Substitutions in a minibinder against a Vibrio endonuclease-like protein

The target was a PD-(D/E)XK endonuclease-like domain-containing protein from Vibrio.

Target sequence: MRTATKTYPFSASQFVTWGTHRSISQRIKGIIEHHAHHIAVSRYQLQSVPQPQNVYSWLNNENMPSVVRLATLAKSEENIAFLFRDLNLYGRIDQMYQYDGTFFLVDTKSHASPTFSDQLQLSFYSFILSRLGYRMAPAAFVRSCCGNQVHYEEVDIIPHDAMSEIIGEVE

Starting binder sequence: MSKSEKEFDRFLDNFKLSRFLRIMARWIFSYGFRRKKKNARRFLDFLKSLGDVEVSEGHYEFLERIA

All structures and binding effects described here were predicted by computation, not measured in experiments.

1. The first mutant carried R19L+F20Y+I23K. In the starting binder, which served as the baseline, Arg19 formed a salt bridge with target Glu169, Phe20 lay against target Phe15, Trp18, Gly19, Leu120 and Ile166, and Ile23 met target Glu165, Ile166 and Glu169. The complex was predicted to be about as stable as before, and the baseline stood. Leu19 and Tyr20 only grazed the target, but Lys23 paired with its Glu169, perhaps offsetting the losses.

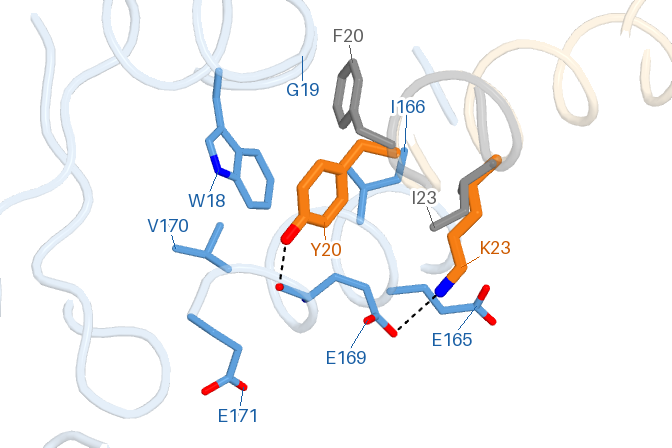
F20Y+I23K near target Trp18, Ile166 and Glu169, with old side chains gray, new ones orange and target residues blue. Here and below, any dashes link polar atoms that lie close in one sampled model; a bond that most other predictions lack is treated as absent in the text.

2. F20W+F43V+F46M replaced Phe20 along with two binder rings that rested on target Phe116, of which Phe46 also touched target Thr20. Predicted binding was judged far worse than the baseline's. No reliable placement of the binder emerged, so contacts could not explain the loss.

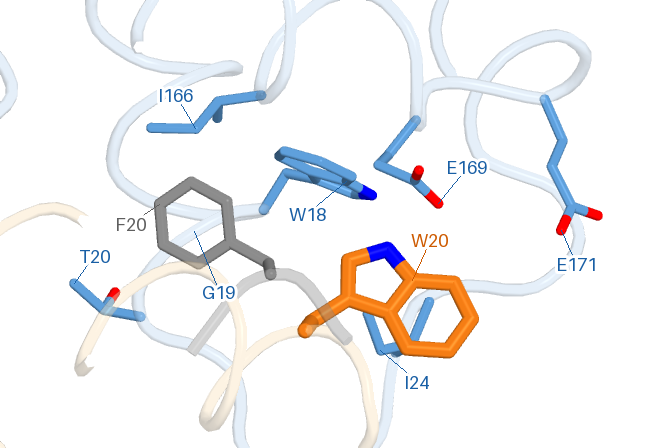
F20W laid onto the earlier pose, beside target Trp18, Gly19 and Ile166.

3. F20V alone removed the ring from the largely hydrophobic target patch around Phe15, Trp18 and Leu120. The expected effect on affinity was beneficial, and this mutant became the baseline. Val20 touched target Trp18 and Glu169, while binder Arg42 gained contact with target Thr115 and Phe116. A smaller side chain may have let the binder settle more favorably, despite some lost packing.

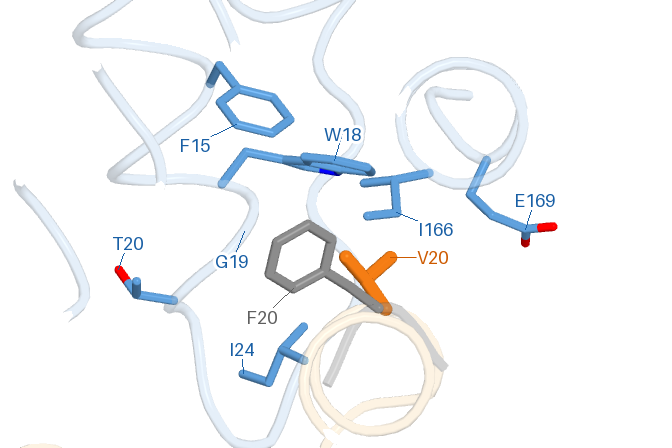
F20V beside target Phe15, Trp18 and Glu169.

4. I23Q+R42H+F46M altered binder Ile23, next to target Ile166, and binder Phe46, next to target Thr20 and Phe116. It also replaced Arg42, which lay along target Pro114 to Phe116 and formed a salt bridge with target Glu153. The combination was expected to weaken binding greatly. The binder had no dependable modelled position, and no single substitution could be blamed.

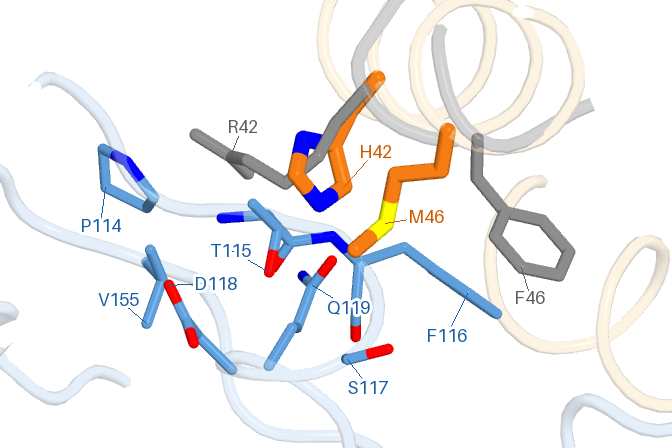
R42H+F46M laid onto the earlier pose, near target Pro114, Thr115 and Phe116.

5. I23L+W27H+F33S changed Ile23, which touched target Glu165, Ile166 and Glu169; Trp27, which now touched target Gln119, Ile158 and Pro159; and Phe33, a loop residue without a consistent partner. The modelled interface was plausibly more stable, and all three substitutions entered the baseline. Leu23 met target Ile166, His27 met target Ala162, and binder Met24 and Ile28 gained contact with target Ile158. Repacking along the second helix may have helped, although individual contributions were unresolved.

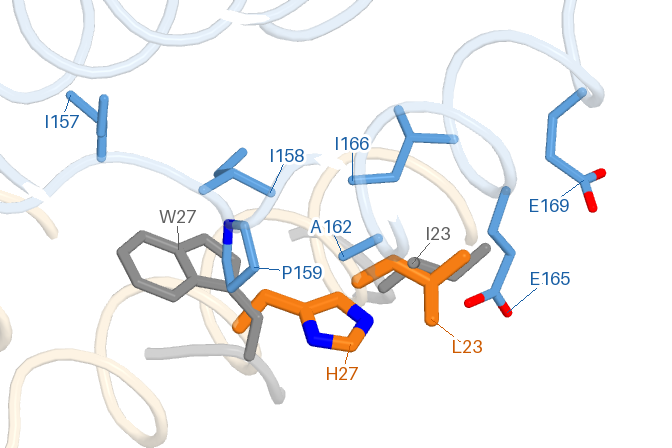
I23L+W27H near target Ile158, Ala162 and Ile166.

6. L63V shortened a residue in the binder's fourth helix that made no lasting target contact. Computationally, the mutant bound more favorably than the baseline and replaced it. Val63 also stayed off the interface, while binder Ser18 gained contact with target Arg22. The benefit was presumably indirect, since the contacts did not reveal its mechanism.

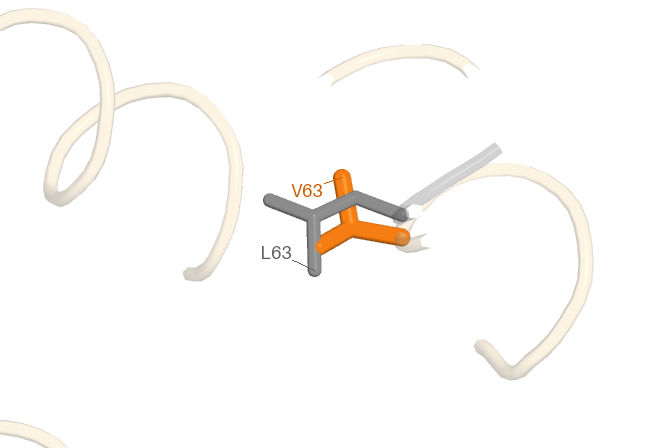
L63V, with no target residue close enough to be drawn.

7. L50F put an aromatic ring in the binder's third helix, where Leu50 rested against target Arg22. The complex was predicted to be far less stable. The binder shifted, Phe50 found no steady partner, and binder Ser18 lost its packing against target Arg22. The ring was probably a poor fit for the space leucine had occupied.

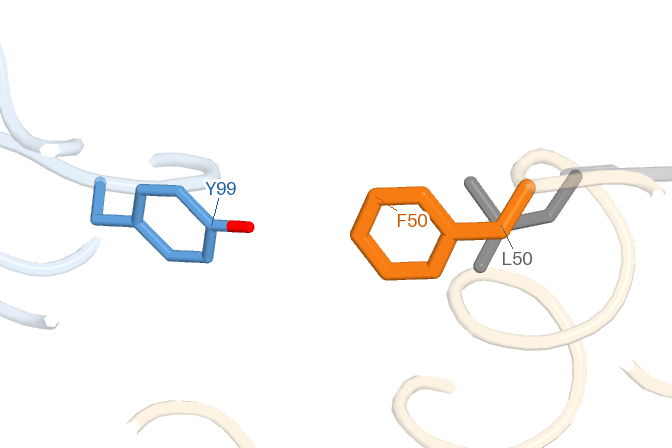
L50F with target Tyr99, the old binder laid onto the new pose.

8. S18N enlarged a binder loop residue that hydrogen-bonded to the backbone of target His21 and touched target Arg22. Against the baseline, its computed binding was judged worse. Asn18 kept neither contact, suggesting that the longer amide could not reproduce the geometry of serine's hydroxyl.

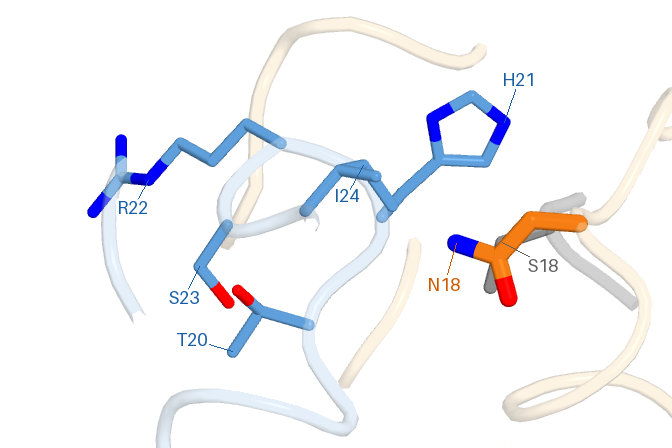
S18N beside target His21 and Arg22.

9. K16R+V20L+D52E changed two binder loop residues that held target Arg22, Lys16 through a backbone hydrogen bond and Asp52 through a salt bridge, as well as Val20, which touched target Trp18 and Glu169. The predicted effect on affinity was strongly detrimental. Leu20 added contact with target Ile166, but Arg16 and Glu52 both disengaged despite retaining their charges. Releasing target Arg22 may have outweighed the extra packing.

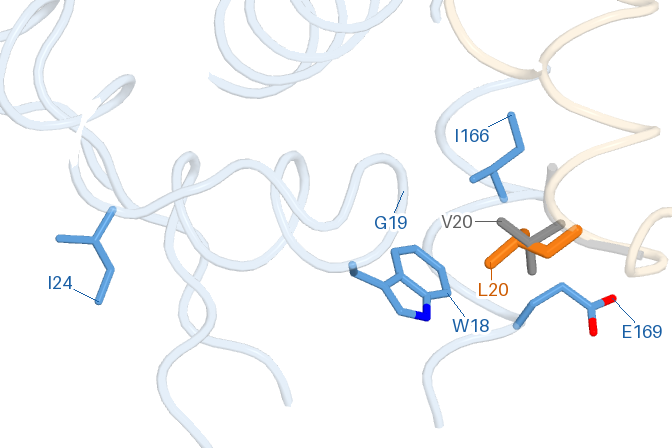
V20L near target Trp18, Ile166 and Glu169.

10. S18L+Y31R+N39T replaced Ser18, beside target His21 and Arg22; Tyr31, which lay against target Pro138 and Pro159; and Asn39, which hydrogen-bonded to target Gln119 and Asp156. Together they were expected to weaken binding severely. No trustworthy arrangement of the complex was obtained, leaving lost hydrogen bonds as only one possible cause.

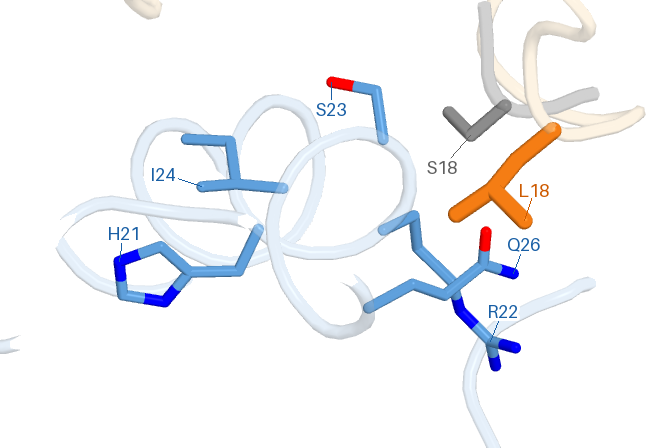
S18L near target His21, Arg22 and Ser23.

11. L17I+F43W+L50M exchanged three hydrophobic binder residues. Leu17 brushed target Arg22, Leu50 rested against it, and Phe43 contacted target Phe116. The modelled interface was plausibly much less stable. The new residues kept the same partners, and binder Ser33 gained a hydrogen bond to target Asp156, so the contacts did not explain the decline.

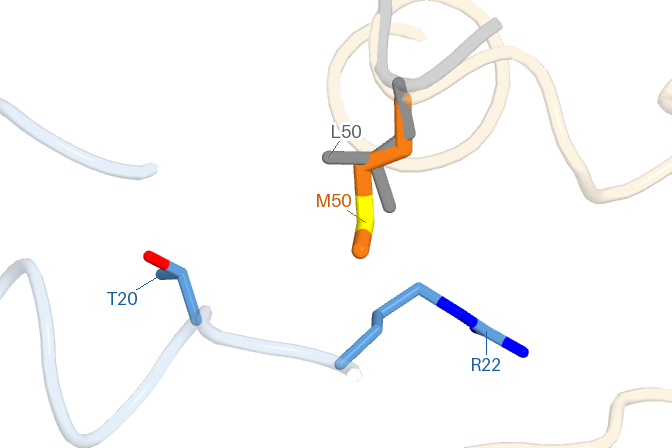
L50M beside target Thr20 and Arg22.

12. L50D placed a carboxylate where binder Leu50 touched target Arg22. Computationally, this mutant bound far less favorably than the baseline. Asp50 formed no persistent contact, despite the opposite charges. Arginine also offers a hydrocarbon stem for packing, and the results at this position suggested a preference for leucine's particular nonpolar shape.

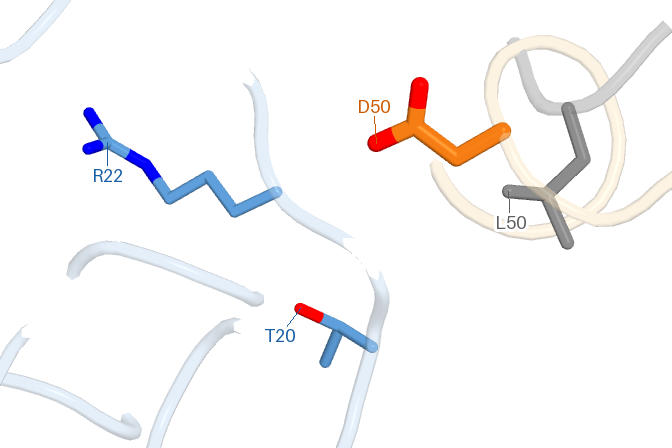
L50D beside target Thr20 and Arg22.

13. A25T enlarged a residue in the binder's second helix that only skimmed target Phe116. With this substitution, the complex was predicted to be much less stable. Thr25 made no regular contact, and binder Ser18, Val20 and Ile28 lost packing against target Arg22, Glu169 and Gln119, respectively. Threonine, branched and less suited to helices than alanine, may have disturbed the seating of this helix.

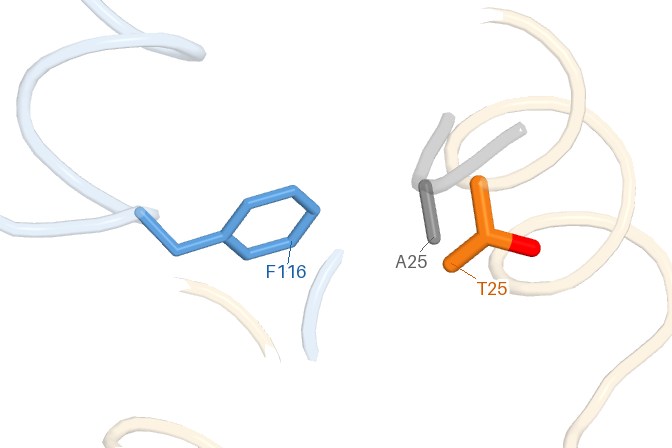
A25T near target Phe116.

14. F43L removed a binder ring that lay against target Phe116. Its predicted binding was judged worse than the baseline's. Leu43 still reached the same residue but probably lost favorable ring-to-ring packing. Aromaticity alone might not suffice, since tryptophan here had been part of an unfavorable combination.

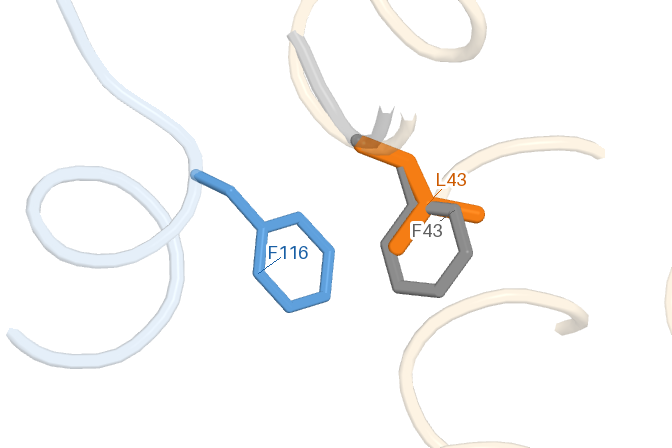
F43L beside target Phe116.

15. R42Q neutralized binder Arg42, which touched target Pro114, hydrogen-bonded to its backbone and paired with target Glu153. The expected effect on affinity was highly detrimental. Gln42 contacted target Thr115 and Phe116 and hydrogen-bonded to the target's Thr115 backbone and Gln119, while binder Asn39 lost its bond to that glutamine. The new neutral contacts apparently could not replace the salt bridge and the original hydrogen bonds.

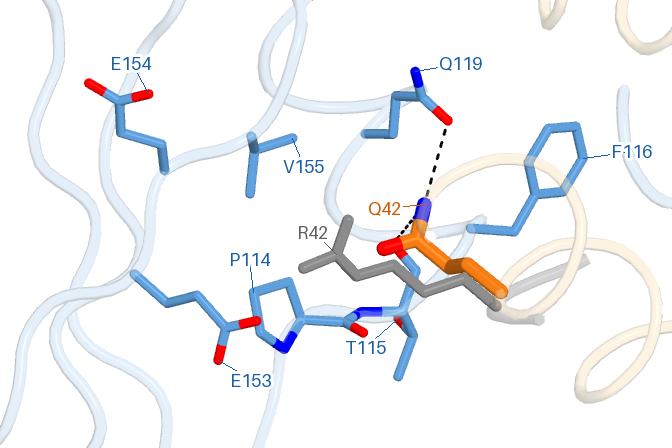
R42Q among target Pro114, Thr115, Gln119 and Glu153.

16. R10K+S18P+Y31L changed Arg10, which had no stable target partner; Ser18, which engaged target His21 and Arg22; and Tyr31, which spanned target Pro138 and Pro159. The set was expected to weaken binding greatly. Pro18 lost serine's contacts, Leu31 reached only target Pro159, and binder Met24 parted from target Gly19. Losses in both the loop and the helix may have contributed.

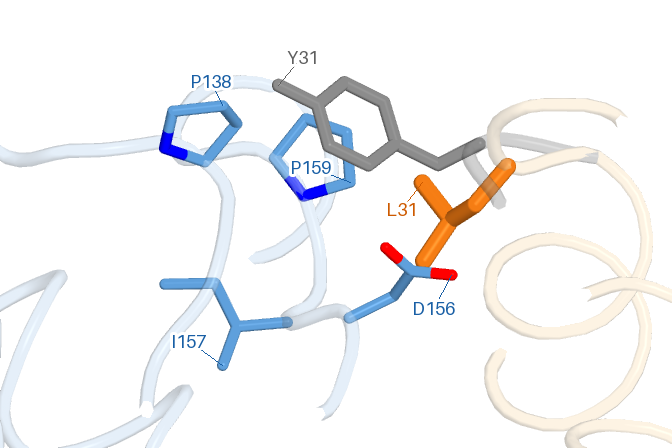
Y31L near target Pro138 and Pro159.

The best design was mutant 6, which carried F20V+I23L+W27H+F33S+L63V. It had a confidently modelled interface and was predicted to bind far better than the starting binder.

Final binder sequence: MSKSEKEFDRFLDNFKLSRVLRLMARHIFSYGSRRKKKNARRFLDFLKSLGDVEVSEGHYEFVERIA

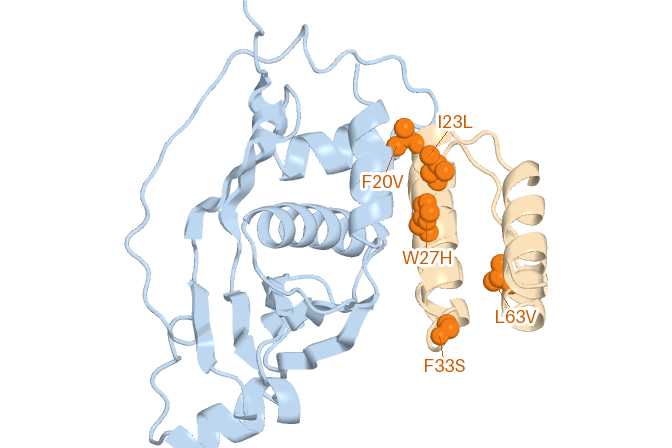
The final complex, with the target pale blue, the binder pale orange and side chains that differ from the start as orange spheres.

The predictions favored a binder whose second helix offered compact valine at position 20 to target Trp18, with nonpolar Met24 and Ile28 covering the target surface around Phe116, Leu120 and Ile158. Binder Leu23, His27 and Ser33 were favored as a group, and Val63 on its own. In the third helix, Phe43 and Phe46 presented rings to target Phe116, although only position 43 was tested alone.

Around this core, the favored binder set positive Arg19, Arg35, Lys38 and Arg42 against the target's acidic Glu153, Glu154, Asp156 and Glu169, with binder Asn39 supplying hydrogen bonds. It surrounded target Arg22 with small, polar Ser18, aliphatic Leu50 and acidic Asp52. The predictions argued against enlarging binder Ser18 or Ala25, removing the charge of Arg42 or the ring of Phe43, and placing an aromatic or acidic side chain at position 50.